Researcher: The site on this PilZ domain-containing protein from Bacillaceae mixes greasy side chains with polar and charged ones, across strands bordered by loops and helices. How does a nanobody cover the first kind without stranding the second away from water?

The target sequence is MYYKRNESYRFVFHQPVAGKLTRSETYSKVTTDVEVLDVSNQGAKLFCPNTVNLKKHTNIFLSFRLNTALFQAAGVIVWIKKYPRSCELGVHLNTDEEYKESMTRELKQIAKKATKNK

The starting nanobody is QVQLQESGGGLVQAGDSLRLSCAASGRIDSKSVLGWFRQAPGKEREFVAASGNYTNYADSVKGRFTISRNNAKNTVYLQMNSLKPEDTAVYYCVAFVPDDGSSSRFGGLDVYWGQGTQVTVSS

In silico complex, binder last:
Amino acid sequence: MYYKRNESYRFVFHQPVAGKLTRSETYSKVTTDVEVLDVSNQGAKLFCPNTVNLKKHTNIFLSFRLNTALFQAAGVIVWIKKYPRSCELGVHLNTDEEYKESMTRELKQIAKKATKNK
Amino acid sequence: QVQLQESGGGLVQAGDSLRLSCAASGRIDSKSVLGWFRQAPGKEREFVAASGNYTNYADSVKGRFTISRNNAKNTVYLQMNSLKPEDTAVYYCVAFVPDDGSSSRFGGLDVYWGQGTQVTVSS
């Protein structure tokens, strides 16, 4: 199911989170560095700082870390916004309840730290 | 810091089964992701299966391949049933591991690859 317009529960990071994107179809590299800009229970927005030949509907594997917890999911690219030397990607991720529970727990910790500046 | 050693590859007939193993050692634990990618001659390396908080499979192997894991041994297995000539490839073990252990909440991860094991399926 695609929720791109209805992803109101996205968490936007103050600092991008380093991640690894592995593609089923690549012409130059198996795994590439990405920045995770935001996440939801079944999706993410990514920044690719290098020129990469990526296509909508490409199957991917995303890995990243929040605090000390490692997250990983297979998924698919649902949109691409291309720039001269970079791109942004929207991905849909195949996640289970343990992923969602762990994600919620880690994001709450990150959010609490972000609000302590009051 | 992490070493991966694959085993179990070989030459088989279409329809046969094989079981691959990958023993991981070094800075790795049960929270790391272990998995398999493969690369056929003249093709790009592609995802096959991974075991971490969840199990993921490429569509091309669902129902035929099963990934399993022995966390006490840091070993991941790939049971490959109903093999086809299209499954012929070098199979690489992969590990995704939190970098540096002491990283902040925005720290990254490291990726380690094995040297690969050849699987050849003749028709």
């Amino acid at each position: 199911m695609y929720y791109k317009r209805n992803e109101s529960y996205r968490f936007v990071f103050h600092q991008p989170v380093a991640g690894k994107l592995t593609r089923s179809e690549t012409y130059s590299k198996v795994t590439t560095d990405v920045e995770v800009l935001d996440v939801s229970n079944q999706g993410a927005k990514l920044f690719c700082p290098n020129t990469v030949n990526l296509k909508k509907h490409t199957n991917i594997f995303l890995s990243f870390r929040l605090n000390t917890a490692l997250f990983q999911a297979a998924g698919v690219i649902v949109w691409i916004k291309k720039y001269p030397r970079s791109c942004e990607l929207g991905v849909h991720l195949n996640t289970d309840e343990e992923y969602k529970e762990s994600m919620t727990r880690e994001l709450k910790q990150i959010a609490k730290k972000a609000t302590k500046n009051k | 810091q992490v070493q991966l050693q694959e085993s179990g590859g070989g030459l088989v007939q279409a329809g046969d089964s094989l079981r691959l193993s990958c023993a991981a050692s070094g800075r790795i634990d049960s929270k790391s992701v272990l998995g398999w990618f493969r690369q056929a001659p003249g093709k790009e390396r592609e995802f096959v299966a991974a075991s971490g908080n969840y199990t993921n499979y490429a569509d091309s192997v669902k129902g035929r391949f099963t990934i399993s894991r022995n966390n006490a041994k840091n070993t991941v297995y790939l049971q490959m049933n109903s093999l086809k000539p299209e499954d012929t490839a070098v199979y690489y073990c992969v590990a995704f591991v939190p970098d540096d252990g002491s990283s902040s909440r925005f720290g990254g991860l490291d990726v380690y690859w094995g040297q690969g094991t050849q699987v050849t399926v003749s028709s």

Modeller: Every structure and outcome here is computed, and none is measured. Numbering runs sequentially along each chain, with no antibody scheme. Each round is compared with the incumbent, the best design so far, initially the starting nanobody.

Researcher: The first round is Y54→R in the binder's CDR2. The tyrosine hydrogen-bonds with target Q72 and packs against Q72 and Y99. What does arginine do to the strength of the complex?

Modeller: It weakens it greatly in the prediction, and no reliable binding arrangement emerges. I infer that a flexible, charged chain is a poor substitute for a flat ring against target Y99.

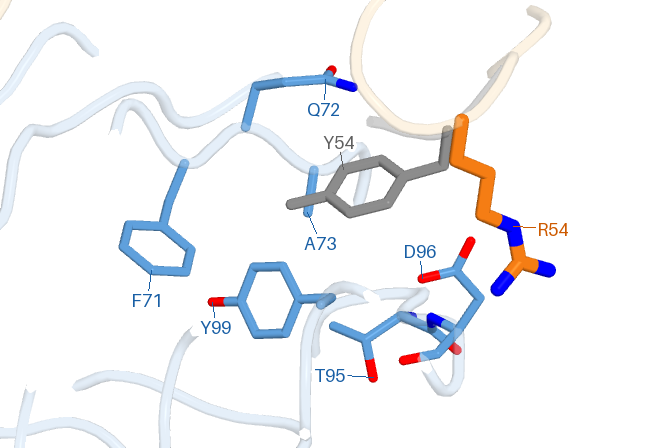
Binder Y54→R near target F71, Q72 and Y99, with the old side chain gray, the new one orange and target residues blue. In every panel, a dashed line is a polar contact in that particular model; the text counts only contacts that most of the models share.

Researcher: Next is Y54→R/S103→R, adding a replacement at a CDR3 serine with no consistent target contact. Does the pair bind better?

Modeller: No, it is predicted to bind far worse, again without a trustworthy placement. Y54→R does that alone, so we learn little about binder position 103.

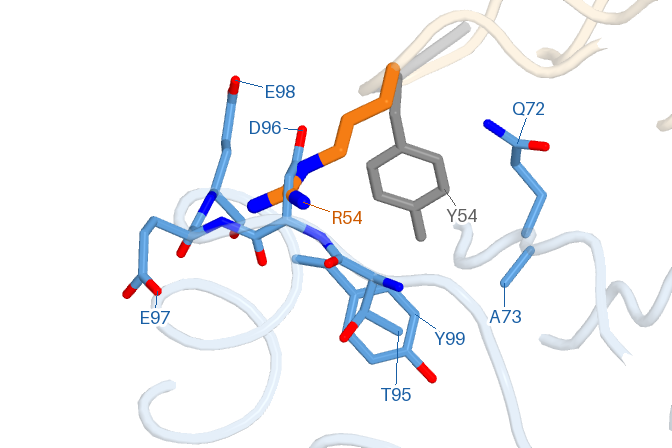
Y54→R, from the paired replacement, near target Q72, D96 and Y99.

Researcher: Does G52→S weaken the interaction? This CDR2 glycine only grazes target Q72.

Modeller: Yes, the predicted interaction is much weaker, and the binder's position becomes uncertain. So faint a contact doesn't explain that. Glycine may allow a backbone shape or close approach that serine hinders.

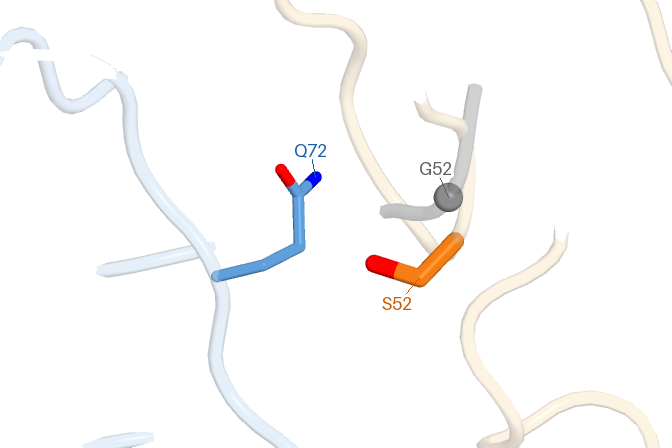
G52→S beside target Q72.

Researcher: Is G52→S/Y54→V bad news for binding? It changes both that glycine and the tyrosine lying against target Q72 and Y99.

Modeller: Yes, very bad news in the prediction, with no dependable docking. Valine lacks the ring's reach, but G52→S is damaging by itself, so valine's share is unknown.

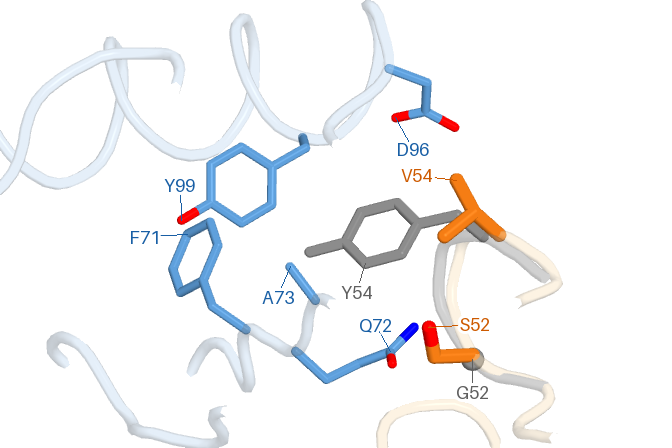
G52→S/Y54→V near target F71, Q72 and Y99.

Researcher: Binder N56, also in CDR2, brushes target Q72, A73 and A74. What does N56→D do to the complex?

Modeller: It sharply weakens predicted binding and leaves the arrangement unresolved. Aspartate has nearly the same shape, but trades a hydrogen-bond donor for a negative charge. That charge may be costly to shield from water beside these neutral residues.

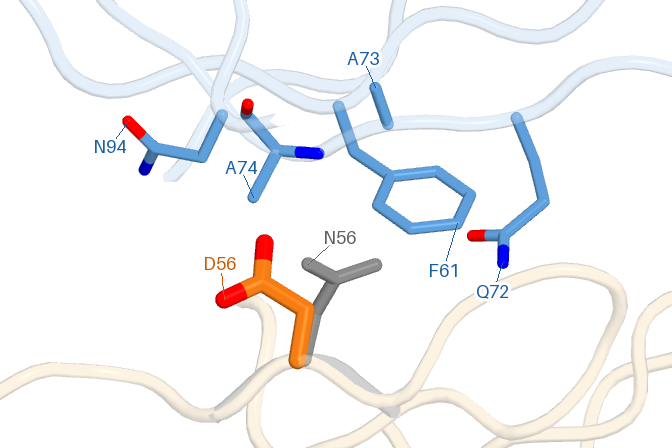
N56→D near target Q72, A73 and A74.

Researcher: Does the binder do better with S32→G/S103→G? S32 in CDR1 lightly meets target L70, while S103 has no regular partner.

Modeller: No, it is expected to bind far worse, and no convincing complex forms. The contacts offer little explanation. Glycines could loosen the loops, but neither replacement is isolated.

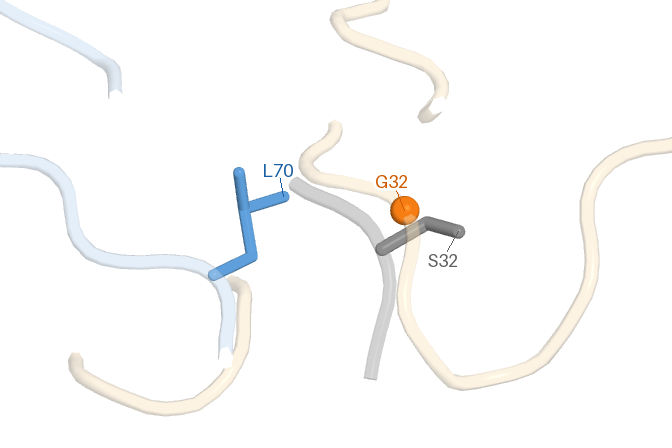
S32→G, from the paired replacement, beside target L70.

Researcher: Does N56→W/F96→K weaken the interaction? N56 skims target Q72 to A74, and F96 in CDR3 rests on target F61 and S63.

Modeller: Yes, severely in the model, which cannot place the binder with confidence. Tryptophan may crowd the strand, while lysine puts a charge where one aromatic ring met another. Either could be responsible.

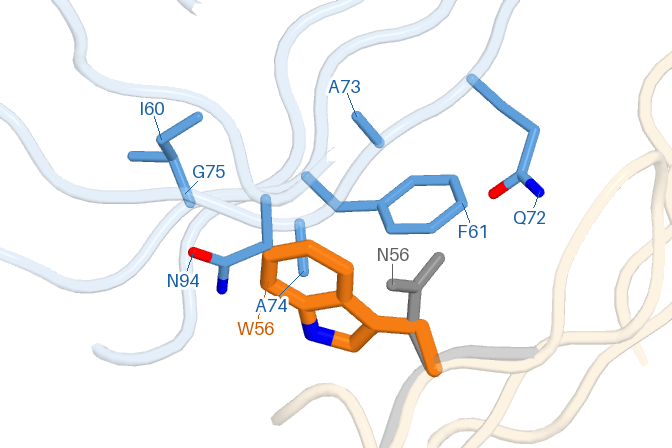
N56→W, from the paired replacement, near target F61, Q72 and A74.

Researcher: Is V33→L/L109→N bad news? V33 in CDR1 contacts target L70 and Q72, and L109 in CDR3 lies against target K20, S63 and F64.

Modeller: Yes, predicted binding falls a long way, with no credible fit. Leucine may be too long at 33, or asparagine too polar at 109. The pair doesn't separate those possibilities.

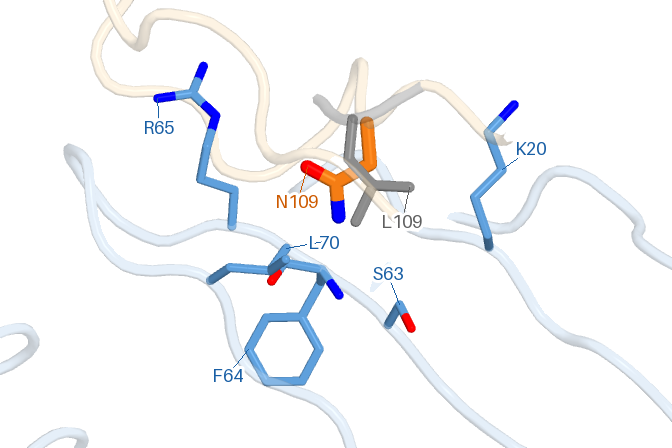
L109→N, from the paired replacement, near target K20, S63 and F64.

Researcher: What does Y54→F/D110→E do to the strength of the complex? The tyrosine has its contacts with target Q72 and Y99, while D110 in CDR3 has no lasting partner.

Modeller: It strengthens it in the prediction, and this design becomes the incumbent. Binder F54 packs against target F71, Q72, E98 and Y99, while E110 just reaches target K20. Dropping the hydroxyl may let the ring settle between strand and helix. Its broader contact makes F54 the likelier contributor, but the credit belongs to the pair.

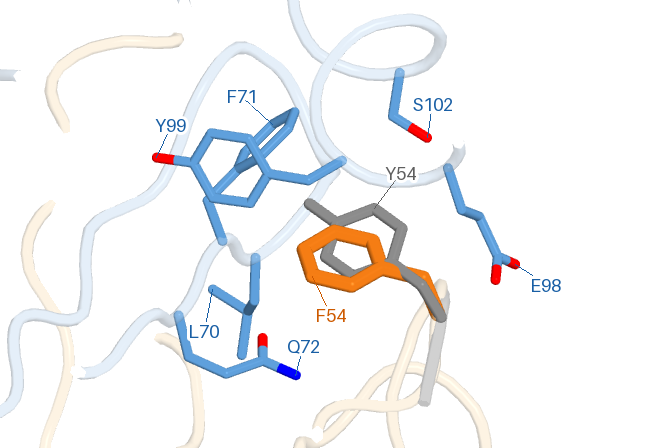
Y54→F, from the paired replacement, among target F71, Q72, E98 and Y99.

Researcher: On that incumbent, does F54→L/N56→S bind better? F54 has the packing you describe, and binder N56 now touches and hydrogen-bonds to target Q72.

Modeller: No, the prediction is far worse, and the binder has no well-defined position. Leucine gives up the flat ring, and serine may be too short to reach target Q72. Either could undermine CDR2.

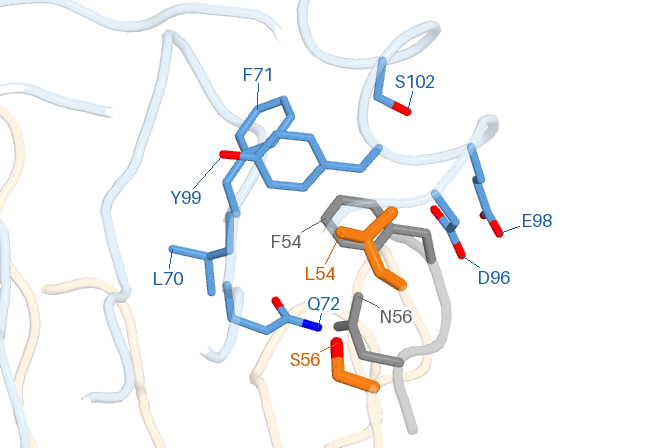
F54→L/N56→S near target F71, Q72 and Y99.

Researcher: Binder K31 in CDR1 makes only glancing contact with target L70. Does K31→R weaken the interaction?

Modeller: No, the predicted interaction tightens, and this becomes the incumbent. R31 packs against target T68 and sits near target R65, despite their matching charges. In CDR3, D100 gains a salt bridge to R65, and F106 packs against R65 and hydrogen-bonds to it through its own backbone. F106 gives up target Q15, and L109 gives up target F64. I infer an indirect benefit, with CDR3 settling around R65 and the negative D100 perhaps offsetting the repulsion.

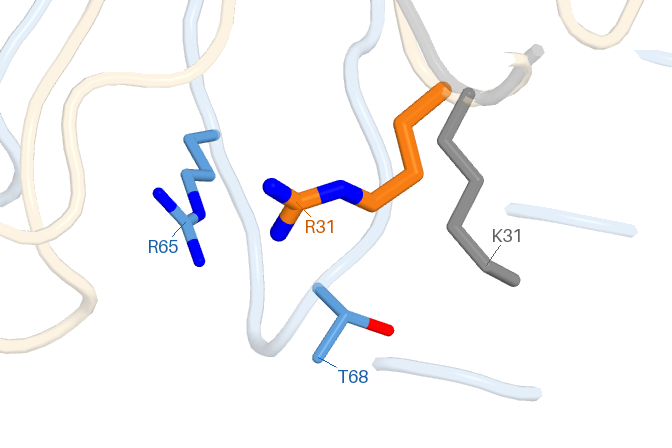
K31→R beside target R65 and T68.

Researcher: Is A50→W/N56→L bad news? In CDR2, A50 sits against target F61, and N56 holds its hydrogen bond to target Q72.

Modeller: Yes, expected binding drops steeply, and the docking becomes unreliable. Tryptophan may not fit a space filled by alanine, and leucine's side chain cannot hydrogen-bond. The blame can't be divided.

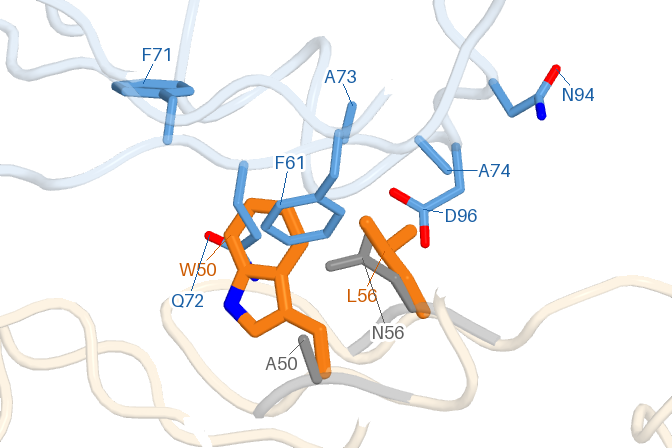
A50→W/N56→L near target F61, Q72 and A74.

Researcher: What does R31→P/R105→K do to the complex? Binder R31 lies by target T68 and R65, and R105 in CDR3 leans on target Q15.

Modeller: It weakens it in the model. P31 merely brushes target L70, and K105 finds no stable partner. Binder D100 and F106 lose their hold on target R65, although P98 gains contact with R65 and L109 regains target F64. That largely reverses the rearrangement seen with K31→R, which suggests a role for position 31, though both arginines change here.

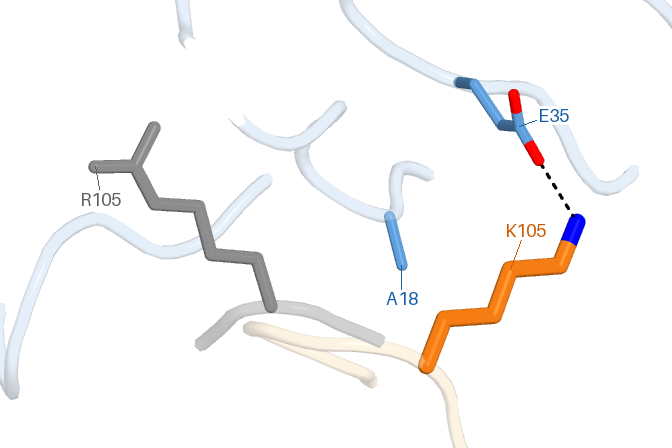
R105→K, from the paired replacement, with target A18 and E35.

Researcher: Does the binder bind better with R105→G alone, removing the side chain that meets target Q15?

Modeller: No, it is predicted to bind worse. G105 only skims target N67. Binder F106 loses its packing and hydrogen bond with target R65 and picks up Q15, while framework E44 leaves target E25. A new hydrogen bond from binder N56 to the backbone of target Q72 doesn't compensate. R105 may help hold its neighbour F106 in place.

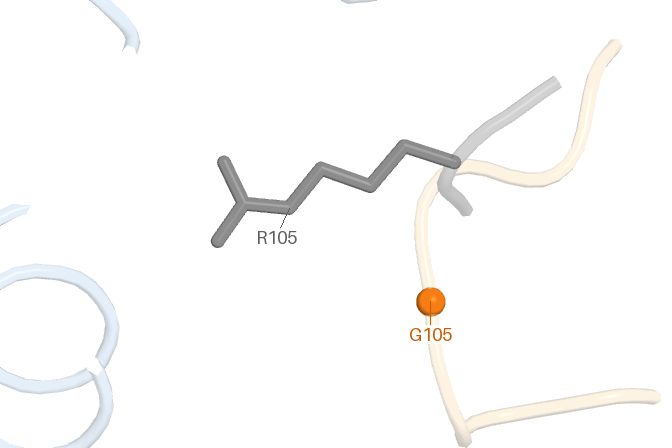
R105→G, with no target residue close enough to be drawn.

Researcher: Does F54→L alone weaken the interaction? In the incumbent, the ring contacts target F71, Q72, E98, Y99 and S102, and the residue's backbone hydrogen-bonds to Q72.

Modeller: Yes, the predicted weakening is large. L54 keeps that hydrogen bond and still meets F71, E98 and Y99, but no longer packs against Q72 or S102. Binder L109 also loses target G19. Being hydrophobic seems insufficient here. The spot appears to need a broad aromatic face, consistent with the arginine and valine designs.

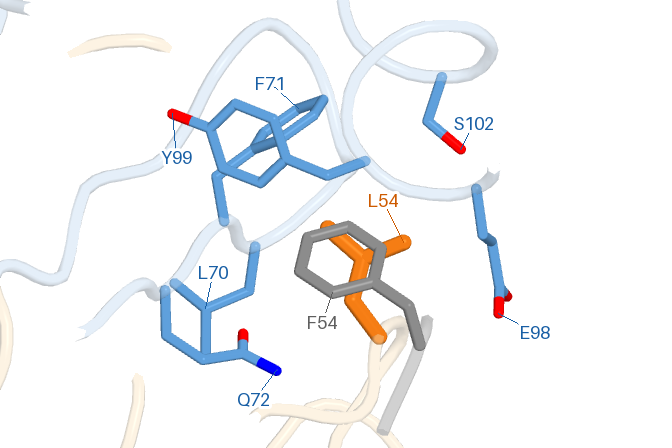
F54→L among target F71, Q72, E98, Y99 and S102.

Researcher: Is G108→L bad news? This CDR3 glycine hydrogen-bonds to target R65 through its backbone.

Modeller: Yes, predicted binding is far poorer. L108 packs against target A18, and its bond to R65 is gone. Binder F106 leaves target V17 and R65 for E35 and P49, while L109 gains a backbone hydrogen bond to target K20. The added side chain probably reroutes the loop, and the new contacts seem a poor exchange for R65.

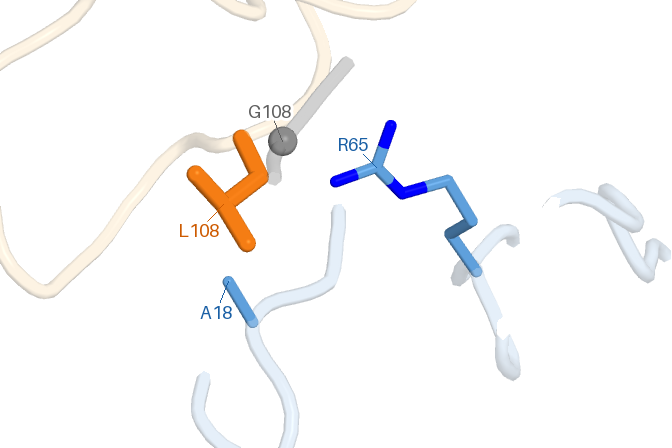
G108→L near target A18 and R65.

Researcher: What does R31→D/V97→R do to the strength of the complex? R31 sits by target T68 and R65, and V97 in CDR3 is just within reach of target L70.

Modeller: It weakens it greatly in the prediction. D31 only grazes target T68 and L70, with no salt bridge to R65, and R97 makes no consistent target contact. Binder D100 and F106 again lose R65, despite new packing of binder R45 on target V30, P98 on R65 and L109 on F64. Offering an opposite charge apparently doesn't secure a pairing, although V97→R could also disturb CDR3.

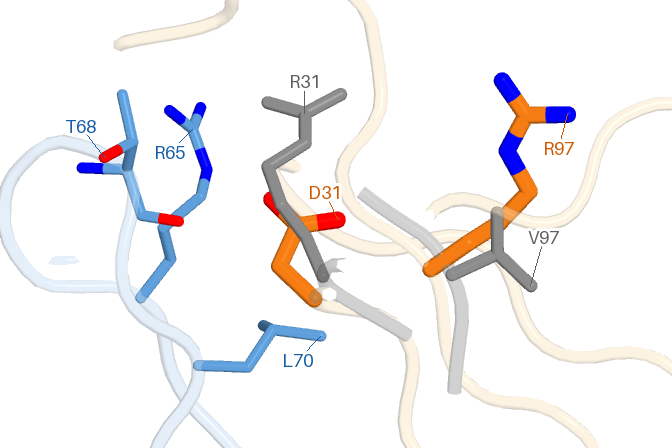
R31→D/V97→R near target R65, T68 and L70.

Researcher: Which design comes out best overall?

Modeller: The one carrying K31→R/Y54→F/D110→E. It is predicted to bind far better than the start, with moderate confidence in the modelled interface.

Its sequence is QVQLQESGGGLVQAGDSLRLSCAASGRIDSRSVLGWFRQAPGKEREFVAASGNFTNYADSVKGRFTISRNNAKNTVYLQMNSLKPEDTAVYYCVAFVPDDGSSSRFGGLEVYWGQGTQVTVSS

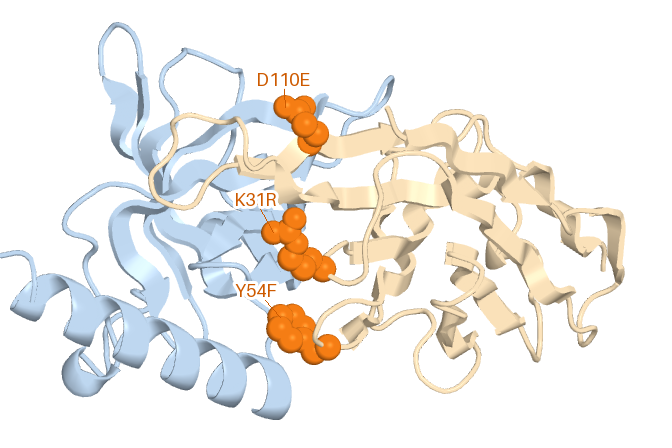
The whole final complex, with the target pale blue, the binder pale orange and side chains that differ from the start as orange spheres.

Researcher: What does this target want from a binder?

Modeller: The predictions favor an aromatic ring at binder position 54, between target F71 and Q72 and the helix bearing Y99. Nearby, they favor glycine at 52 and asparagine at 56, whose neutral amide can hydrogen-bond to Q72.

Target R65 is the other focus, engaged by the charge of binder D100 and the backbones of F106 and G108. Arginines at binder positions 31 and 105 appear to support that arrangement.

Nonpolar side chains cover much of the rest, with binder F37, F47, A50 and F96 around target F61, and V33, P98 and L109 around target L70. These positions are either unchanged throughout or changed only in pairs, so their individual needs are less certain.

The predictions argue against losing the ring at 54, adding a side chain at 52 or 108, putting a negative charge at 56, or stripping 105 down to glycine. Above all, they favor keeping CDR2 seated against target Q72 and CDR3 gathered around target R65.